Side-chain replacements in a nanobody against a trypanosomatid SHSP protein

The surface covered by this nanobody was a patch of beta strands and a nearby N-terminal stretch on an SHSP domain-containing protein from Trypanosomatidae. All structures and binding effects described here were computed, and none is an experimental finding.

Target sequence: MFTSIFSSRSRGSWIPPIDIIDQDSNFTMIMDLPEVKKEDLKVYTERSNIVCISGNRYRSKQDEDLKDLLIVAERGYGRFERCFELPTSIDDSSVKASFRNQILRVVVPKEASKDVNPSASIKIE

Starting nanobody, numbered sequentially rather than by an antibody scheme: QVQLVESGGGLVQVGGSLRLSCVVSGSLFFLGPMGWYRQAPGKRREMVADIFVSGDTDYAGSVKGRFTISRDNAKKTSYLQMNNVKPEDTGVYYCRLQADGEYWGQGTQVTVSS

The predicted pose of the binder on its target:
């Protein structure tokens, strides 16, 4: 009766969990990214209020060799992409991102009057 | 609430073309990967095409070269251009959005006739 075949596309389907906190002068985004390498992780902005986070979560070689034997597969692997249209304009030139202990933190300052570029890549410290 | 509404289905002759559309309405917080899946009577729902917000695409082998997925992020819409359709393309086509979970439309029927 268990039918996980649609949820088990060959790459895996993964939606990393995120919290977004709306503070007085900024948004803070906190995302759990286990088994993601910093070099595979991208944070960027689109238009005046969209923040995107993308990357890949890969199984170890050992676990990859055993993936066809899974009977429960809740961890999620593969390419991920999450984009959020924030409720106010942001200062994309002042966005800061850090990745530590498999947690990505993105601090996104709010902006009332500053024009933003159509897109920008954010350096991850 | 997030809703996905498909349109553009119908009857098409073998070798013909059809364009499906899917509009996402509701929350302003989400952009995410979108896709098209299909289900023929008595068969499992199968992936047809996926497209990321970045524009990267992926296709089932049975439709590669014949179908093209695209999206308009400003309109929160995805499109499936179906060219050179075959009888095996007949089925209900469902739009998919991945965001904080999986969201599905109610489907639109495509029937390929000779």
């Amino acid at each position: 009766m268990f039918t996980s075949i649609f949820s088990s596309r060959s790459r895996g389907s993964w939606i990393p969990p995120i919290d977004i906190i709306d503070q007085d002068s900024n948004f803070t985004m906190i995302m759990d990214l286990p088994e993601v390498k910093k070099e595979d992780l991208k944070v960027y902005t689109e238009r005046s209020n969209i923040v995107c986070i993308s990357g890949n979560r890969y199984r170890s070689k050992q676990d990859e060799d055993l993936k066809d034997l899974l009977i429960v597969a809740e961890r999620g692997y593969g390419r991920f992409e999450r984009c959020f249209e924030l409720p106010t304009s942001i200062d994309d030139s002042s966005v800061k991102a850090s990745f530590r202990n498999q947690i990505l933190r993105v601090v996104v300052p709010k902006e009332a009057s500053k024009d933003v570029n159509p897109s920008a890549s954010i350096k991850i410290e | 609430q997030v809703q996905l509404v498909e349109s553009g289905g119908g009857l098409v002759q073998v070798g013909g073309s059809l364009r499906l559309s899917c509009v996402v309405s509701g929350s302003l917080f989400f952009l995410g990967p979108m896709g098209w899946y299909r289900q023929a009577p008595g068969k499992r729902r199968e992936m047809v095409a996926d497209i990321f917000v970045s524009g990267d695409t992926d296709y089932a082998g049975s439709v590669k070269g014949r179908f093209t997925i695209s999206r308009d992020n400003a309109k929160k819409t995805s499109y499936l251009q179906m060219n050179n359709v075959k009888p095996e393309d007949t089925g209900v086509y469902y739009c998919r959005l991945q965001a904080d979970g999986e969201y599905w439309g109610q489907g639109t029927q495509v029937t390929v006739s000779s």

Initially, binder Phe29 and Leu31 in CDR1 and Val53 and Ser54 in CDR2 made hydrogen bonds along the target strand from Arg79 to Glu85, while CDR3 reached target Ile15 and Arg82. Each mutant was built from and compared with the reference, the best design so far. Replaced residues always belong to the binder.

Leu31 to Tyr with Glu102 to Phe was a large predicted loss for binding. Leu31 had rested against target Ile50 and Cys83, pairing backbones with the latter, while Glu102 in CDR3 only grazed target Ile15. The mutant could not be placed reliably, so crowding by tyrosine was only a guess.

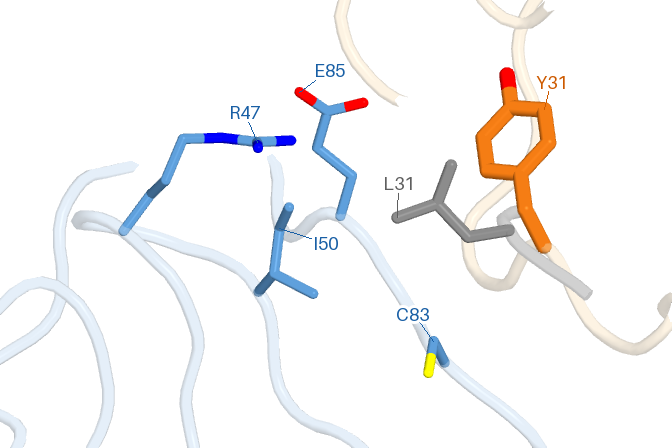
Leu31 to Tyr overlaid on the reference near target Ile50 and Cys83, with the old side chain gray, the new one orange and target residues blue. Throughout, dashed lines are the polar contacts of just the one model drawn; the text counts only contacts that most of the models share.

With Phe52 to Asp and Asp56 to Ile applied in CDR2, predicted binding was greatly reduced. Phe52 had lain against target Arg79 and Glu81, and Asp56 had formed a salt bridge with that arginine. No dependable pose emerged, perhaps because ring packing and charge pairing were removed together.

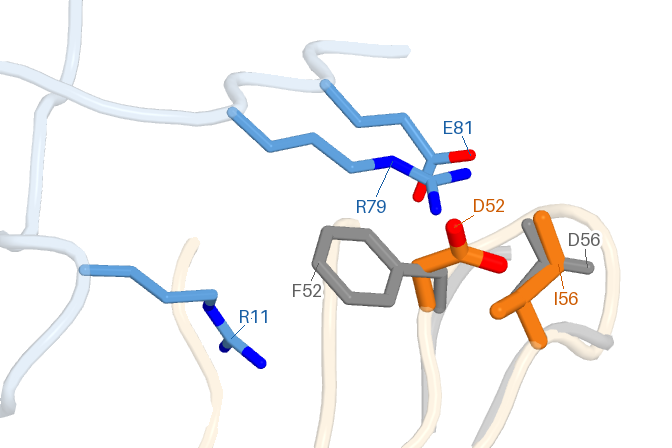
Phe52 to Asp and Asp56 to Ile, overlaid near target Arg79 and Glu81.

According to the model, Leu31 to Met with Asp56 to Phe likely diminished binding. Met31 kept the backbone bond but lost the packing against target Ile50 and Cys83, and Phe56 touched target Arg79 without balancing its charge. New packing by binder Phe29 and Pro33 apparently did not compensate.

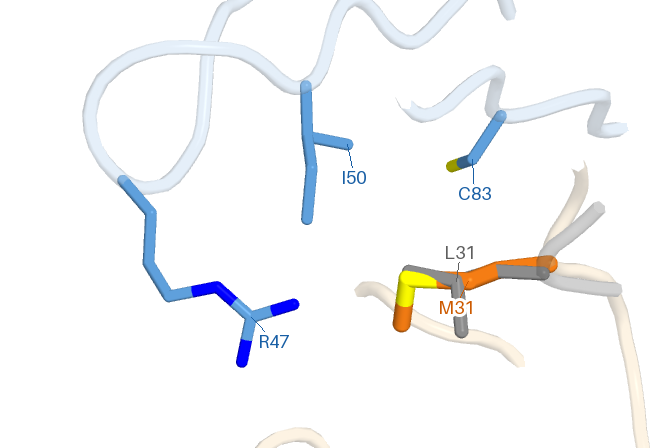
Leu31 to Met near target Ile50 and Cys83.

Changing Leu31 to Asp and Ala99 to Tyr badly hurt predicted binding. Leu31 had occupied a nonpolar spot, where a charge is costly to bury, and the backbone of Ala99 in CDR3 had bonded to target Arg82. Without a credible pose, neither replacement could be singled out.

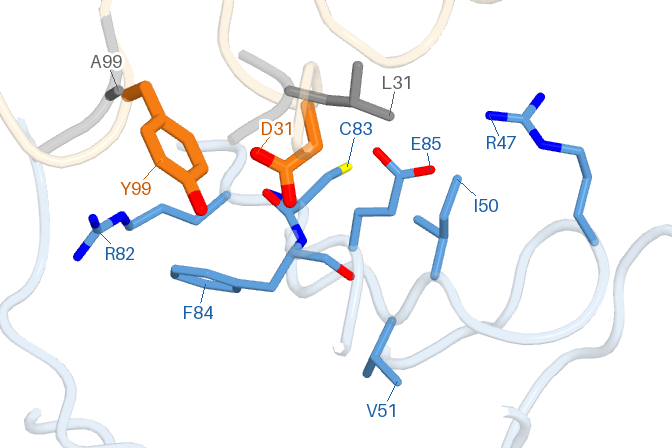
Leu31 to Asp and Ala99 to Tyr, overlaid near target Ile50, Arg82 and Cys83.

With Phe30 to Gln in CDR1, the binder was predicted to hold the target more firmly. Glutamine preserved the packing against target Phe84 and added a hydrogen bond to target Arg82, suggesting that an amide suited this partly polar site. This mutant became the reference.

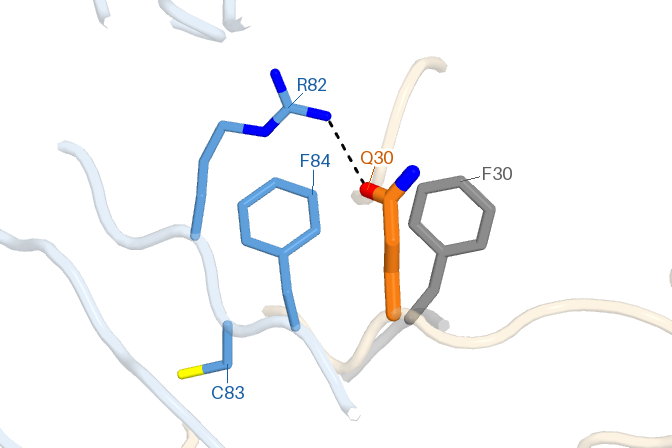
Phe30 to Gln near target Arg82 and Phe84.

Given Phe29 to Asp and Asp50 to Glu, the nanobody was expected to bind far less readily. Phe29 had leaned on target Phe84 and paired backbones with target Glu85, whereas Asp50 in CDR2 only brushed target Ser10 and Arg11. The mutant's position was uncertain, leaving the cause open.

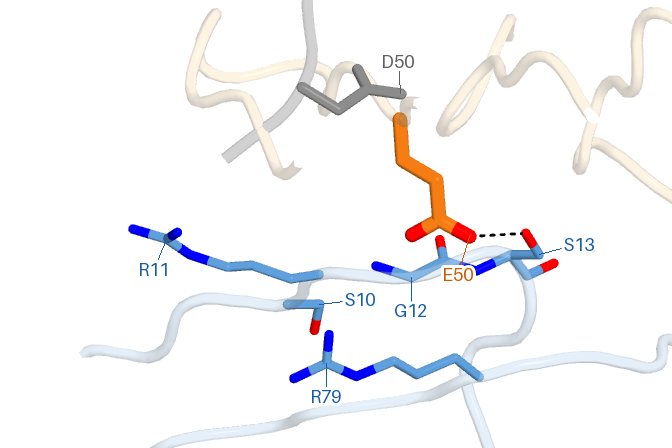
Asp50 to Glu near target Ser10 and Arg11.

Asp50 to Asn with Ser54 to Gln was a large computed loss. Asp50 had made little contact, and Ser54 had a backbone hydrogen bond to target Glu81. No reliable complex resulted, and those contacts did not explain so large a drop.

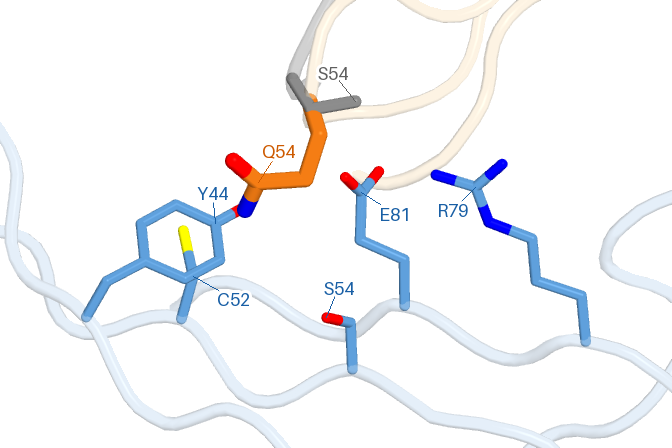
Ser54 to Gln, overlaid near target Tyr44, Arg79 and Glu81.

With Asp50 to Phe and Phe52 to Tyr applied, modelled binding fell sharply. Phe52 had fitted against target Gly12, Arg79 and Glu81, with Asp50 at the margin. The added bulk may have been hard to accommodate, though there was no trustworthy pose to check.

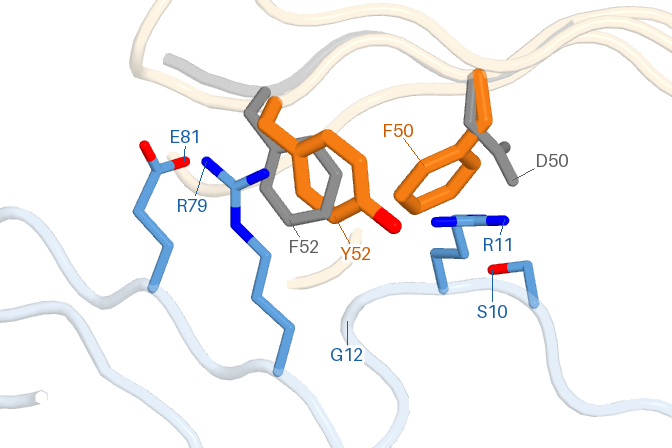
Asp50 to Phe and Phe52 to Tyr, overlaid near target Arg11, Arg79 and Glu81.

The model indicated that Val53 to Tyr with Asp56 to Tyr likely weakened binding. Where valine had touched target Glu81 and Cys83, Tyr53 reached further, to target Ile50 and Cys52, and hydrogen-bonded to target Glu46. However, Tyr56 gave up the salt bridge to target Arg79, and binder Phe52 and Gln98 lost their interactions with target Gly12. These losses seemingly outweighed the gains.

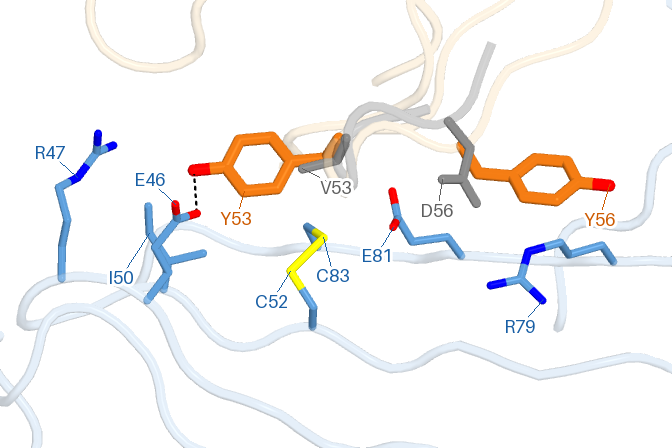
Val53 to Tyr and Asp56 to Tyr near target Glu46, Ile50 and Arg79.

The Leu28 to Ile change was about neutral for predicted binding. Neither side chain at this CDR1 position touched the target steadily, and packing against target Gly12 merely passed from binder Phe52 to Gln98. The reference kept leucine.

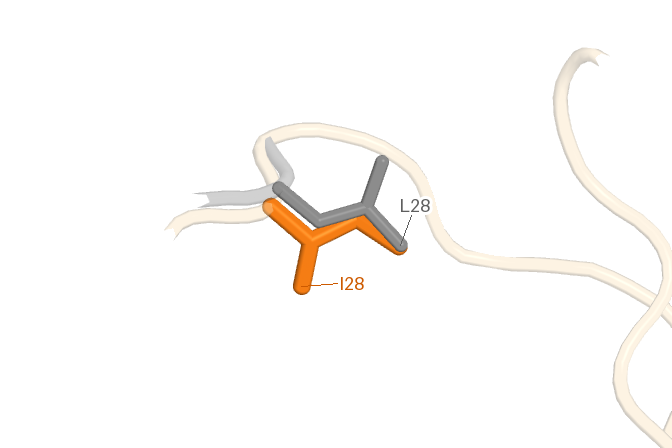
Leu28 to Ile, with no target residue close enough to draw.

With Asp56 to Glu, the modelled binder held the target about as firmly. The longer acid retained the salt bridge to target Arg79, though not the packing against it, and binder Phe52 lost touch with target Gly12. Charge seemed to matter more than length, and the reference stayed unchanged.

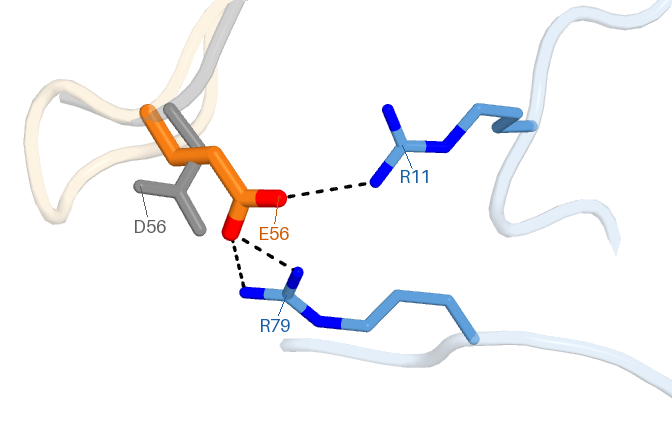
Asp56 to Glu near target Arg11 and Arg79.

Carrying Gly32 to Arg and Asp56 to Glu, the nanobody was predicted to bind far less readily. Gly32 in CDR1 had scarcely reached target Glu81, and the mutant found no convincing pose. Since Glu56 alone had been tolerated and had kept the salt bridge, arginine was the likely cause.

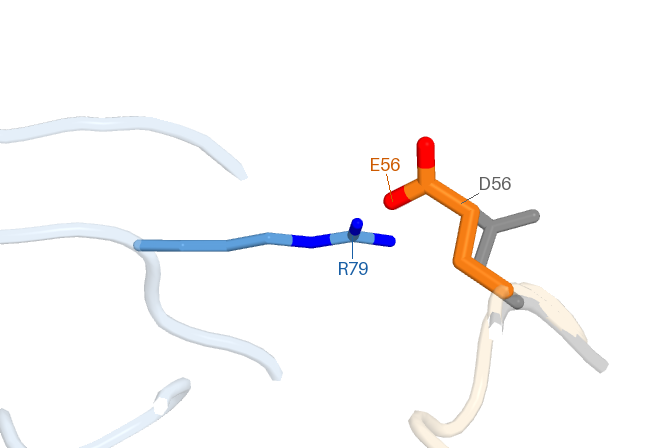
Asp56 to Glu, overlaid near target Arg79.

Asp56 to Glu with Gln98 to Ile was a predicted gain for binding. In CDR3, Gln98 had hydrogen-bonded to the backbone of target Gly12 and touched target Ser13 and Ile15; isoleucine gave up that bond and packed along this whole stretch. Glu56 now formed salt bridges with target Arg11 as well as Arg79. Because Glu56 alone had been neutral, the gain probably needed Ile98, alone or in partnership with it. Both replacements entered the reference.

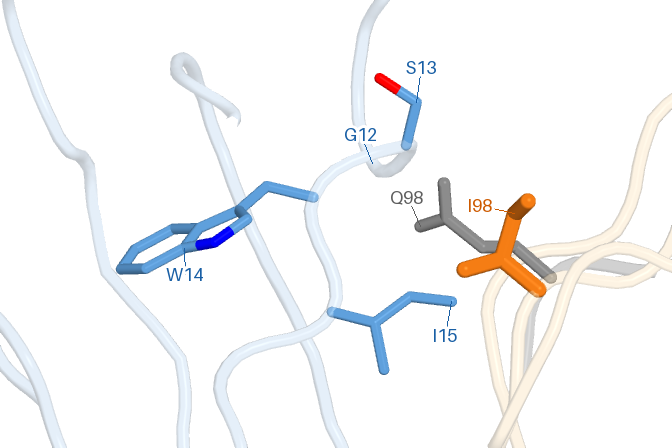
Gln98 to Ile near target Gly12, Ser13 and Ile15.

With Gln30 to Trp and Asp50 to Gln applied, expected binding was reduced. Gln50 gained a hydrogen bond to the backbone of target Arg11, and binder Leu31 and Asp58 gained packing, but Trp30 lost glutamine's hold on target Arg82 and Phe84. The backbone bonds to target Cys83 and Glu85 also vanished, as did the salt bridge from binder Lys76 to target Glu85. This loosening along the strand plausibly explained the decline.

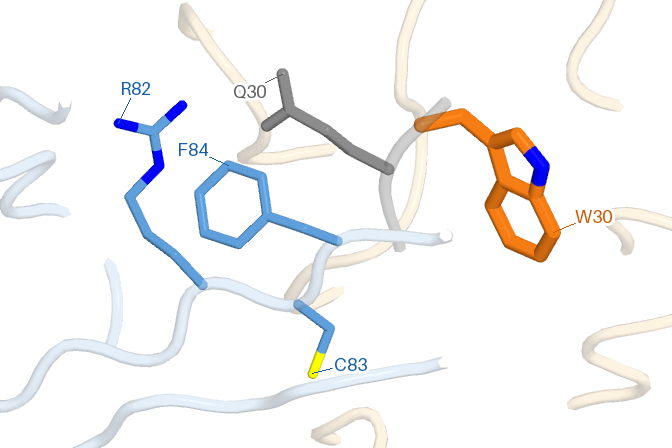
Gln30 to Trp near target Arg82 and Phe84.

By the model's account, Gly32 to Ser likely diminished binding severely. Glycine's faint contact with target Glu81 did not explain this, and the mutant could not be positioned with confidence. Together with the arginine result, it suggested that the loop needed glycine's small size or backbone freedom.

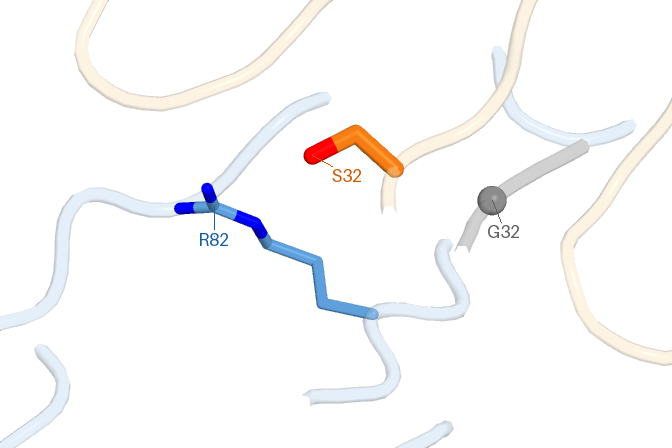
Gly32 to Ser near target Arg82.

Changing Phe52 to Lys and Ile98 to His greatly hurt computed binding. Phe52 had nestled among target Arg11, Gly12, Arg79 and Glu81, and Ile98 had covered the target's N-terminal loop. No clear pose emerged; lost nonpolar packing or a positive charge beside the arginines may have contributed.

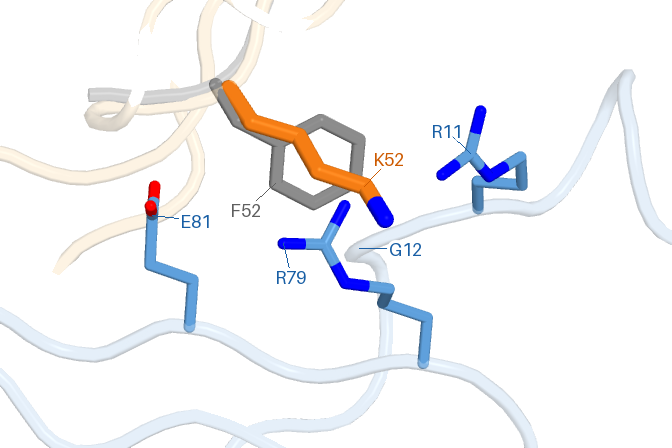
Phe52 to Lys, overlaid near target Arg11, Arg79 and Glu81.

With Phe29 to Trp and Phe52 to Trp, the binder was predicted to hold the target far less firmly. Phe29 had paired backbones with target Glu85, and Phe52 had sat between the target's loop and strand. The larger rings may not have fitted, but the mutant's placement was too uncertain to tell.

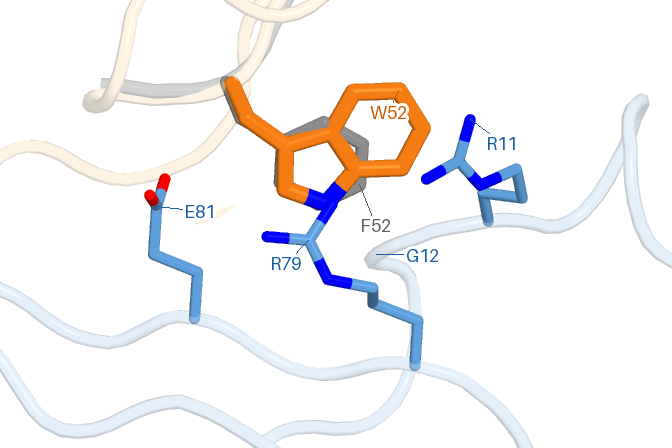
Phe52 to Trp, overlaid near target Arg11, Gly12, Arg79 and Glu81.

The best design carried Phe30 to Gln, Asp56 to Glu and Gln98 to Ile. Its predicted binding was far better than that of the starting nanobody, with moderate confidence in the modelled interface.

Final sequence: QVQLVESGGGLVQVGGSLRLSCVVSGSLFQLGPMGWYRQAPGKRREMVADIFVSGETDYAGSVKGRFTISRDNAKKTSYLQMNNVKPEDTGVYYCRLIADGEYWGQGTQVTVSS

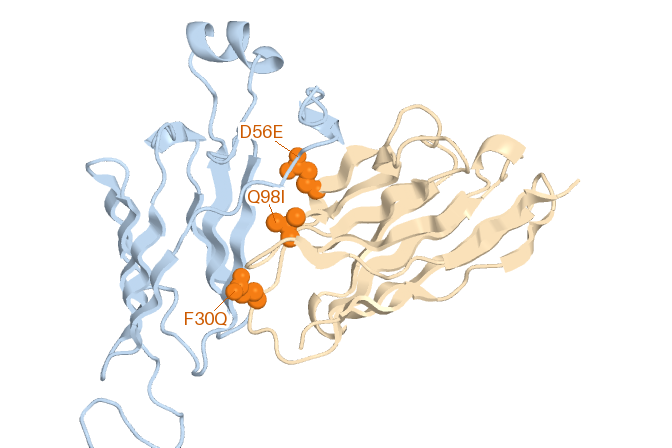
The final complex, with the target pale blue, the binder pale orange and the replaced side chains as orange spheres.

Overall, the predictions favored a binder that gripped the target strand from Glu81 to Glu85 through backbone hydrogen bonds from its own Phe29, Leu31, Val53 and Ser54, supported by a salt bridge from framework Lys76. They favored glutamine at binder position 30 for target Arg82 and Phe84, phenylalanine at 52 between loop and strand, and an acid at 56 for target Arg11 and Arg79, combined with nonpolar isoleucine at 98 against the target loop. They argued against replacing binder Gly32. Less certainly, since these replacements came in pairs, they also argued against removing the charge at 56, putting tryptophan at 30, or replacing binder Phe29, Leu31, Asp50 or Phe52.